Student: The target is the recombination protein RecR from Succinivibrionaceae, possibly just one domain of it.
Target sequence: MSSSQYLDRVIKALQIMPGIGPRSATRIAYHLIDRRKDDALVMAQSIIEAMEHIKLCQHCRNYADDDICLICQSPKRSVSSTLCIVENPSDVQAIEAAGSFGGLYFVLHGHLSPIEGIGPRELGLDVLDARLGSGDIKEIILATNPTVEGDATASYIAAIARKYSINVSKIASGVPLGGDLDSVDENTLASSIQNRRPF
Starting binder sequence: DYYFEYGNELELDEEGRFTFSLNFKKYAVEVTVKEIDDDTLEVTVKVIIKSDDYDEEELIRNTKKTVDLAIFLFKDLLEEAKNQ

Here is the predicted structure of the unmutated complex.
Amino acid sequence: MSSSQYLDRVIKALQIMPGIGPRSATRIAYHLIDRRKDDALVMAQSIIEAMEHIKLCQHCRNYADDDICLICQSPKRSVSSTLCIVENPSDVQAIEAAGSFGGLYFVLHGHLSPIEGIGPRELGLDVLDARLGSGDIKEIILATNPTVEGDATASYIAAIARKYSINVSKIASGVPLGGDLDSVDENTLASSIQNRRPF
Amino acid sequence: DYYFEYGNELELDEEGRFTFSLNFKKYAVEVTVKEIDDDTLEVTVKVIIKSDDYDEEELIRNTKKTVDLAIFLFKDLLEEAKNQ
């Protein structure tokens, strides 16, 4: 029990973040109150606005402000007719930061998982199928995580692409087994995309 | 080295079988699933060794994952076929 229910609510709220326990949440809350109150108000408002406005892009399923994200809206991104398939929105951010890819993305928001009940529909593979059937995509790059589940997901997607005679590549093996793309340095990730191999 | 060299078919063959395979660095696992009756599946597992220095515990673990994935996808394909 503390002297303030507002403090208790903030400490509890901070604990929804991965890796933040009660002790860390308490330290953060006091820091905000003592040193960064105005910044904390801006942060809170930014969180509110993001939660109210962010949606999934209808084309790529990345996070977007509108029905179609900024990348998908860009004519320059469509020129290569290349689509990069990733498991998570954070993977898009990592590849963009590396600066080596100028095409379009498709974000799965996961991988095939019998334990979690995540099948092709949950990954949006019906949307992907329709997109590949449109004829606008000539190459896909499979940039799923190098795990059994990522490999299985990549294999399934390659089978979809084969129906449309689309060239399928997989990023180079510079990413550690069992690792996430967003945990790899920018140069290794750039090299993995540039040195992609037929799949 | 080969994590992914082969494409899988997303449909049942003429005998109602679904084949799903994954290629690992030192071996490949191919799983074929067929419905025998309403309560019984036939599961055939084929492991192809590419290199003698594979890790046996890893092989067992990855084979089990591949079987689980194959069965999961097979049931998904059957549900879609029944809903058409």
């Amino acid at each position: 029990m503390s002297s303030s229910q507002y403090l208790d609510r903030v400490i509890k709220a901070l604990q929804i973040m991965p890796g933040i326990g009660p002790r860390s949440a308490t330290r953060i809350a006091y820091h905000l109150i003592d040193r960064r109150k105005d910044d904390a108000l801006v942060m809170a408002q930014s969180i509110i606005e993001a939660m109210e406005h962010i949606k999934l892009c209808q084309h790529c399923r990345n996070y977007a402000d509108d029905d179609i994200c900024l990348i998908c809206q860009s004519p320059k991104r469509s020129v290569s007719s290349t689509l990069c398939i990733v498991e998570n929105p954070s993977d898009v951010q990592a590849i963009e930061a590396a600066g080596s890819f100028g095409g379009l993305y498709f974000v799965l928001h996961g991988h095939l998982s019998p334990i979690e009940g995540i099948g092709p529909r949950e990954l949006g593979l019906d949307v992907l199928d329709a997109r590949l059937g449109s004829g606008d995509i000539k190459e896909i790059i499979l940039a799923t995580n190098p795990t059994v589940e990522g490999d299985a997901t990549a294999s399934y997607i390659a089978a979809i692409a084969r129906k449309y005679s689309i060239n399928v590549s997989k990023i180079a093996s510079g990413v550690p087994l069992g690792g996430d793309l967003d945990s790899v340095d920018e140069n290794t990730l750039a090299s993995s995309i540039q040195n992609r191999r037929p799949f | 080295d080969y994590y992914f060299e082969y494409g899988n078919e997303l449909e049942l063959d003429e005998e109602g079988r679904f084949t799903f395979s994954l290629n690992f660095k030192k071996y490949a696992v191919e799983v074929t699933v067929k419905e025998i009756d309403d309560d019984t599946l036939e599961v055939t597992v084929k492991v192809i060794i590419k290199s003698d220095d594979y890790d046996e515990e890893e092989l067992i673990r990855n084979t089990k994952k591949t079987v689980d994935l194959a069965i999961f996808l097979f049931k998904d394909l059957l549900e879609e076929a029944k809903n058409q």
Each verdict below is a structure prediction model's opinion of the interface, not a laboratory measurement.

The starting design is the first template. Evaluate L10I together with F72M: better binder, worse binder, or equivalent?

Tutor: Better binder, by prediction, so both swaps enter the template. Residue 10 sits in a loop of the binder. Leu10 touches the target's Tyr156, Ala159 and Ile160; Ile10 keeps the first two. Residue 72 is on the binder's second helix, where Phe72 lies against Pro114, Gly117, Ile118 and Gly119 of the target. Met72 keeps Pro114 and Gly119 and adds Leu112. A flexible, unbranched Met may follow this uneven surface more easily than a rigid ring, though the pair doesn't show which swap matters.

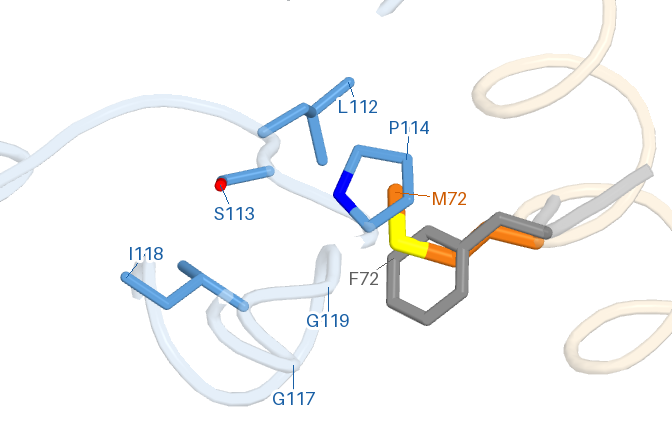
Close-up of F72M, with the old side chain gray, the new one orange, and target residues including Leu112, Pro114 and Gly119 blue. Here and below, any dashes link polar atoms that lie close in one sampled model; only those that persist from model to model count as bonds in the text.

Student: Next, L22V on the first strand and D76M on the second helix. Is this variant a weaker or stronger partner for the target?

Tutor: Weaker, it appears from the model, so the template stays as it is. In the template, Leu22 rests on the target's Ala152; Val22 touches Val148 instead. Met76 keeps Asp76's contact with Pro120 and adds Tyr156. Elsewhere, the binder's Asn8 loses its hydrogen bond to Ser155, and Leu73 loses Leu112. The shorter Val probably covers less of the greasy surface than Leu, but D76M could share the blame.

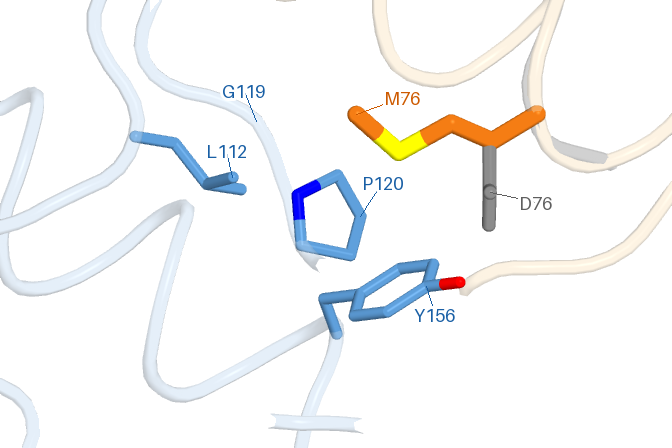
Close-up of D76M, with the old binder laid onto the new pose and the target's Leu112, Gly119, Pro120 and Tyr156 drawn.

Student: What do T19I, on the first strand, and I71T, on the second helix, do to binding?

Tutor: Together they weaken it, the model predicts, and neither is kept. No steady contact with the target is seen at either position, before or after, so the interface doesn't explain the drop. One possibility is that the swaps disturb the binder itself: one puts a greasy side chain where a polar one was, and the other does the reverse.

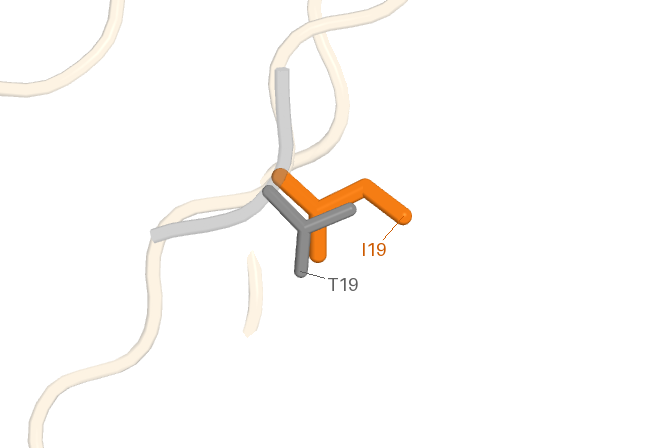
Close-up of T19I, where no target residue is close enough to be drawn.

Student: Is F4I, on the first helix, a gain-of-affinity substitution when it comes with N62L on the second?

Tutor: No, predicted affinity falls, and the template is unchanged. Phe4 lies against Phe199, the last residue of the target chain; Ile4 has no steady contact there. Meanwhile Leu62 gains a firm contact with the target's Val148, which Asn62 only grazes. Losing a ring-to-ring contact may cost more than the new greasy one returns, but the pair can't settle that.

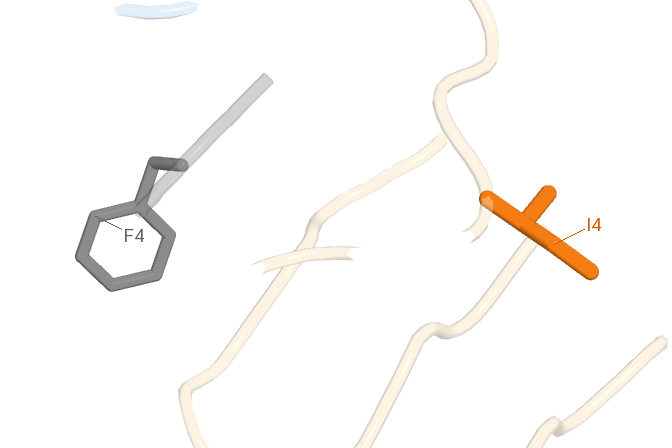
Close-up of F4I, with the old binder laid onto the new pose and no target residue close enough to be drawn.

Student: Now I10V in the loop, with M72F putting the original Phe back on the second helix. Does this variant represent an improvement in binding to the target?

Tutor: No, a regression in the prediction, so Ile10 and Met72 stay. Val10 still touches Tyr156 but loses Ala159, as might be expected of a smaller side chain. Phe72 recovers Gly117 and Ile118 and gives up Leu112. Around it, the binder's Asp68 loses Pro114 and Asp76 loses Pro120. The drop agrees with the earlier gain from L10I and F72M, but again the two positions change together.

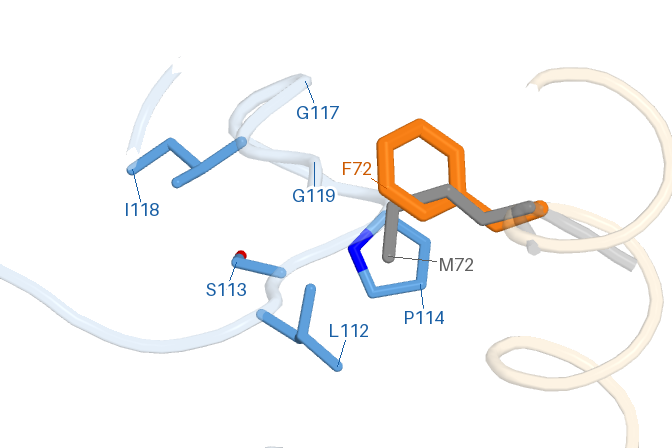
Close-up of M72F, with the target's Leu112, Pro114, Ile118 and Gly119 among the residues drawn.

Student: Evaluate L69V with E80K, both on the second helix: better binder, worse binder, or equivalent?

Tutor: Equivalent, or nearly so, as modelled; the template keeps Leu69 and Glu80. Val69 holds on to the target's Pro114 and Ala152 but loses Leu112. At position 80, Glu lies loosely near Arg121, while Lys lies loosely near Tyr156. Val is smaller than Leu but just as greasy, which may be why the change is tolerated.

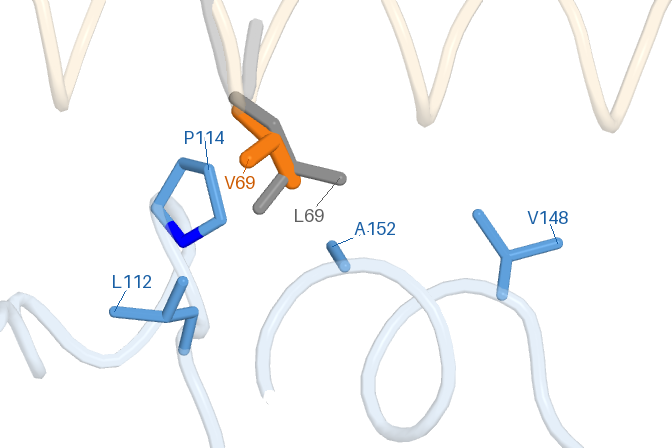
Close-up of L69V, with the target's Leu112, Pro114, Val148 and Ala152 drawn.

Student: Is the variant with Y6R on the first helix and L59V on the second a weaker or stronger partner for the target?

Tutor: Stronger, it appears from the prediction, and both swaps join the template. Yet the contacts don't say why. Tyr6 touches the target's Phe199, and Arg6 has no steady contact at all. Residue 59 doesn't touch the target either way. So contact with Phe199 from this position seems dispensable, at least in this pairing.

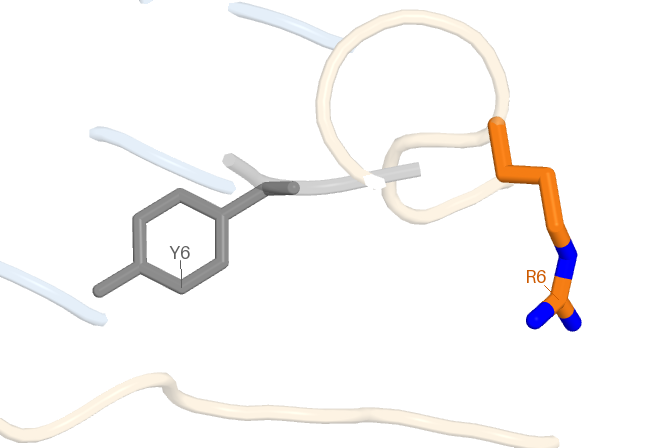
Close-up of Y6R, with the old binder laid onto the new pose and no target residue close enough to be drawn.

Student: What do N8D, in the loop, and L22Q, on the first strand, do to binding?

Tutor: They weaken it, according to the model, and the template stands. Asn8 hydrogen-bonds to the target's Ser155; Asp8 loses that bond and only brushes Arg162. Leu22 rests on Asp151 and Ala152, whereas Gln22 moves to Val148 and hydrogen-bonds to its backbone. The whole pose shifts too, and Leu73 loses Leu112 and Pro120. Swapping a greasy side chain for a polar one probably hurts here, even with a new hydrogen bond, though N8D may contribute.

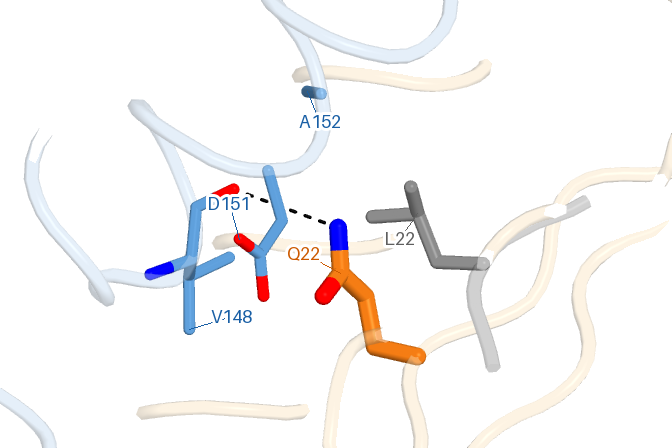
Close-up of L22Q, with the target's Val148, Asp151 and Ala152 drawn.

Student: Is L69I, on the second helix, a gain-of-affinity substitution when paired with Y2K on the first?

Tutor: Yes, predicted affinity improves, and the template takes on both. Ile69 keeps Pro114 and Ala152 of the target and lets go of Leu112, just as Val69 does. Nearby, Met72 picks up Ser113. Residue 2 has no steady contact as Tyr or as Lys. The contacts don't clearly account for the gain, but they do suggest that position 69 can manage without Leu112 while it stays greasy.

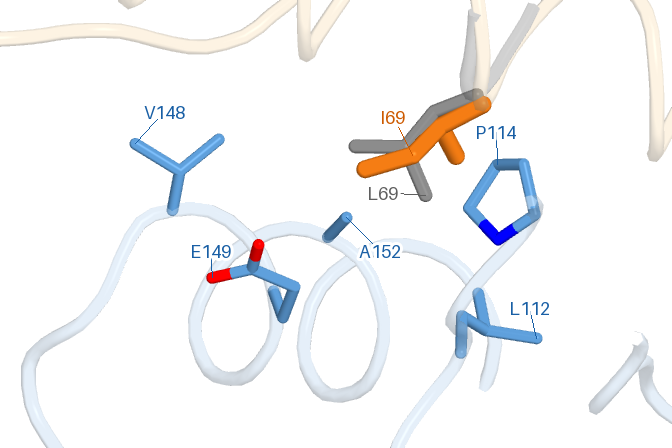
Close-up of L69I, with the target's Leu112, Pro114, Val148, Glu149 and Ala152 drawn.

Student: T19I comes up again, this time with D68A on the second helix. Does this variant represent an improvement in binding to the target?

Tutor: No, a regression by the model's estimate; Thr19 and Asp68 remain. Ala68 still touches the target's Pro114, as Asp68 does, and residue 19 again has no steady contact. The binder's Phe20 loses Ser155 while Ile10 gains it. None of this clearly explains the drop. T19I has now appeared in two weaker variants, each time with a different partner.

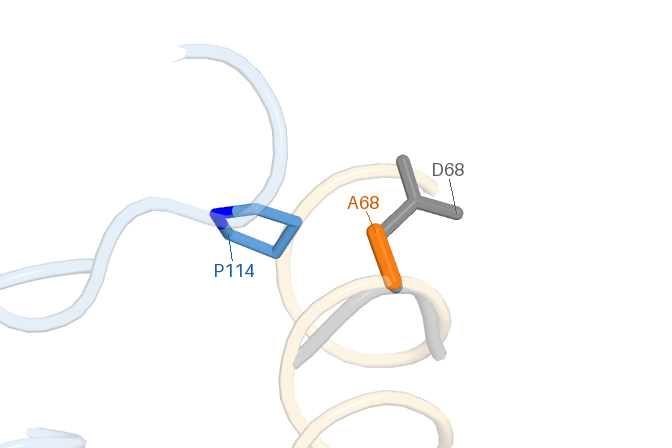
Close-up of D68A, with the target's Pro114 drawn.

Student: Evaluate L22Q with D68A: better binder, worse binder, or equivalent?

Tutor: Worse binder, and by a large margin in the prediction, so the template holds. Gln22 hydrogen-bonds to the backbone of the target's Val148 but gives up Asp151 and Ala152. Ala68 keeps Pro114. Asn8 also loses its hydrogen bond to Ser155. A likely reason is that one polar contact doesn't repay the lost greasy one, though D68A could add to the damage.

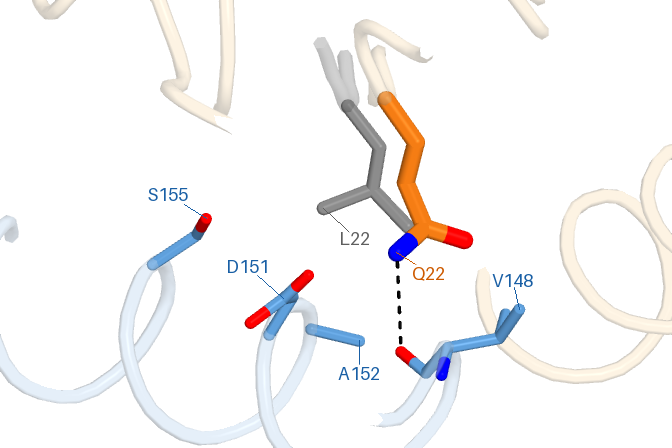
Close-up of L22Q, with the target's Val148, Asp151, Ala152 and Ser155 drawn.

Student: Is the variant with L73F and D76N, both on the second helix, a weaker or stronger partner for the target?

Tutor: Much weaker, it appears from the model, and neither swap is kept. Leu73 sits among Leu112, Pro120 and Tyr156 of the target; Phe73 loses Pro120. Asn76 makes firmer contact with that same proline, while Met72 loses Ser113 and Ile118. The larger Phe ring may crowd its neighbors, but D76N isn't tested apart from it.

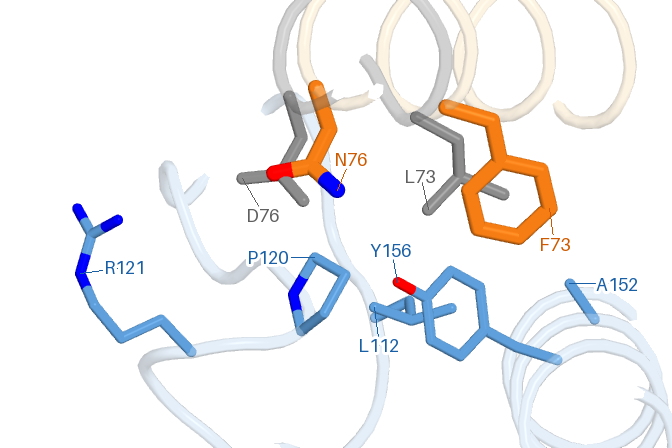
Close-up of L73F and D76N, with the target's Leu112, Pro120, Arg121, Ala152 and Tyr156 drawn.

Student: What do S21V and L22Q, neighbors on the first strand, do to binding?

Tutor: They weaken it, the prediction says, and the template is unchanged. Here Gln22 keeps Ala152 and hydrogen-bonds to the backbone of the target's Val148, losing only Asp151. Val21 loses the slight contact Ser21 has with Ser155. As before, a polar side chain seems a poor replacement for Leu22, with S21V as a possible second cause.

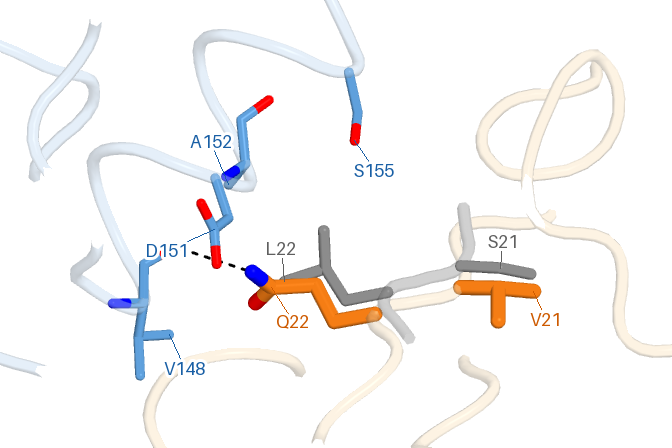
Close-up of L22Q and S21V, with the target's Val148, Asp151, Ala152 and Ser155 drawn.

Student: Is L22R a gain-of-affinity substitution when E79S, on the second helix, comes with it?

Tutor: No, it reduces predicted affinity, and by a lot; Leu22 and Glu79 stay. On paper Arg22 looks well placed: it forms a salt bridge with the target's Asp151, hydrogen-bonds to the backbone of Val148 and touches that residue too. But it loses Ala152. Burying a charge probably costs more than these contacts return. Residue 79 has no steady contact before or after.

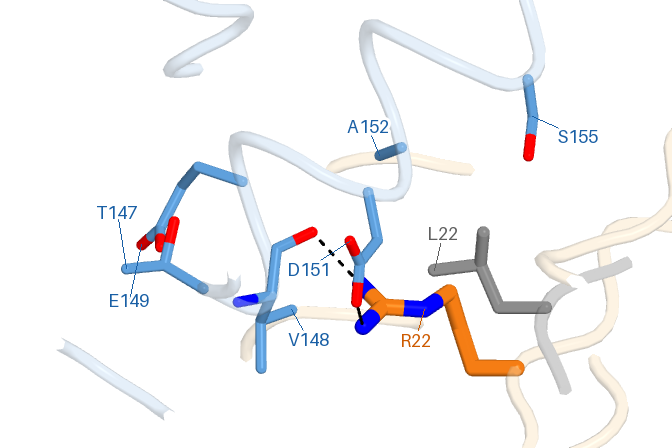
Close-up of L22R, with the target's Val148, Glu149, Asp151 and Ala152 among the residues drawn.

Student: Does the variant with S21V on the first strand and I69R on the second helix represent an improvement in binding to the target?

Tutor: No, a large regression as predicted, and the template remains. The model can't place this variant on the target with any certainty, so its new contacts can't be read. What is at stake is clear, though: Ile69 rests on Pro114 and Ala152. A long, charged Arg is likely a bad match for that greasy spot, although S21V is present as well.

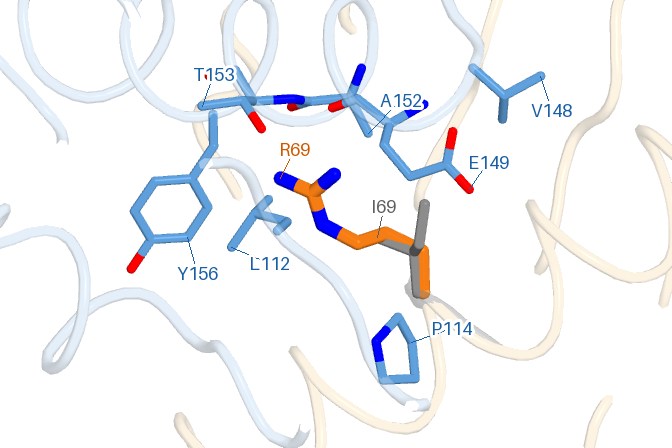
Close-up of I69R, with the variant laid onto the earlier design's pose and target residues including Leu112, Pro114 and Ala152 drawn.

Student: Evaluate L12I, in the loop, with E30M on the second strand: better binder, worse binder, or equivalent?

Tutor: Equivalent, or close to it, in the model's view; the template keeps Leu12 and Glu30. Neither position has a steady contact with the target before or after, which fits the small effect.

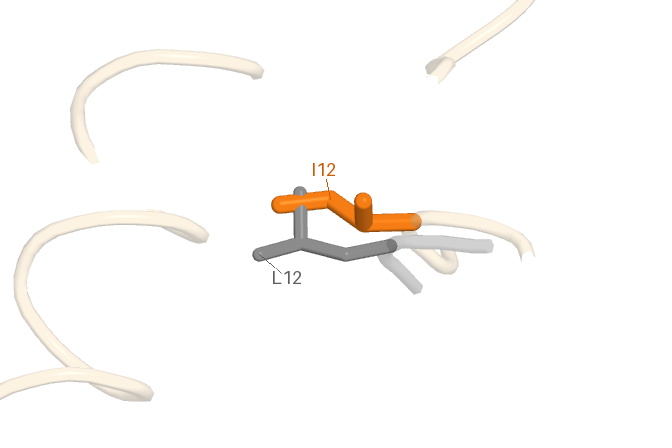
Close-up of L12I, where no target residue is close enough to be drawn.

Student: Which design is the overall best, then?

Tutor: The template that came out of Y2K with L69I. It carries L10I, F72M, Y6R, L59V, Y2K and L69I, and it is predicted to bind far better than the starting design, with a confidently modelled interface.
Final binder sequence: DKYFERGNEIELDEEGRFTFSLNFKKYAVEVTVKEIDDDTLEVTVKVIIKSDDYDEEEVIRNTKKTVDIAIMLFKDLLEEAKNQ

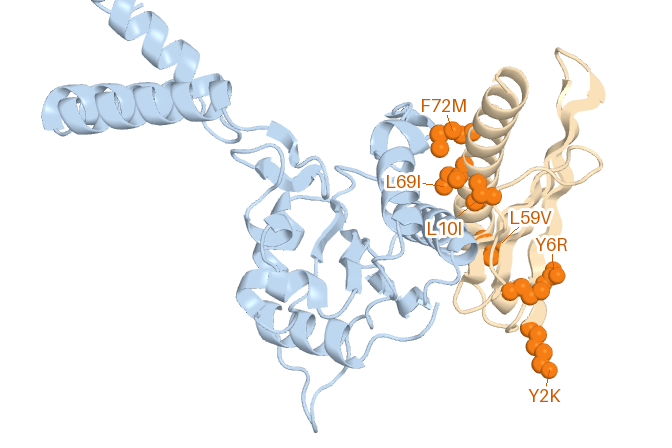
The whole final complex, with the target pale blue, the binder pale orange, and the side chains that differ from the start shown as orange spheres.

Student: So what does this target want from a binder?

Tutor: The predictions favor a greasy face on the second helix: Ile69, Met72 and Leu73 covering the target's Leu112, Pro114, Pro120, Ala152 and Tyr156. Position 69 accepts Leu, Val or Ile, but Arg there goes with a collapse. Met does better than Phe at 72, and Phe at 73 is best avoided, though each of these was tested alongside another swap.

On the first strand, they favor Leu at 22, against Asp151 and Ala152. Val, Gln and Arg there all accompany weaker predictions, even when Gln or Arg gains polar contacts. Phe20 and Phe24 flank it, resting on Ala152 and Val148, but were never varied.

In the loop, Ile10 suits Tyr156 and Ala159, and Asn8 is worth keeping for its hydrogen bond to Ser155. Lys65 pairs its charge with the target's Glu149, a sensible match that was also never varied.

Two cautions remain. Thr19 and Asp68 look best left alone, though the contacts don't say why. And at the edge, Lys2 and Arg6 sit in the best design without touching the target steadily, so a swap can matter in the prediction for reasons the contacts don't show.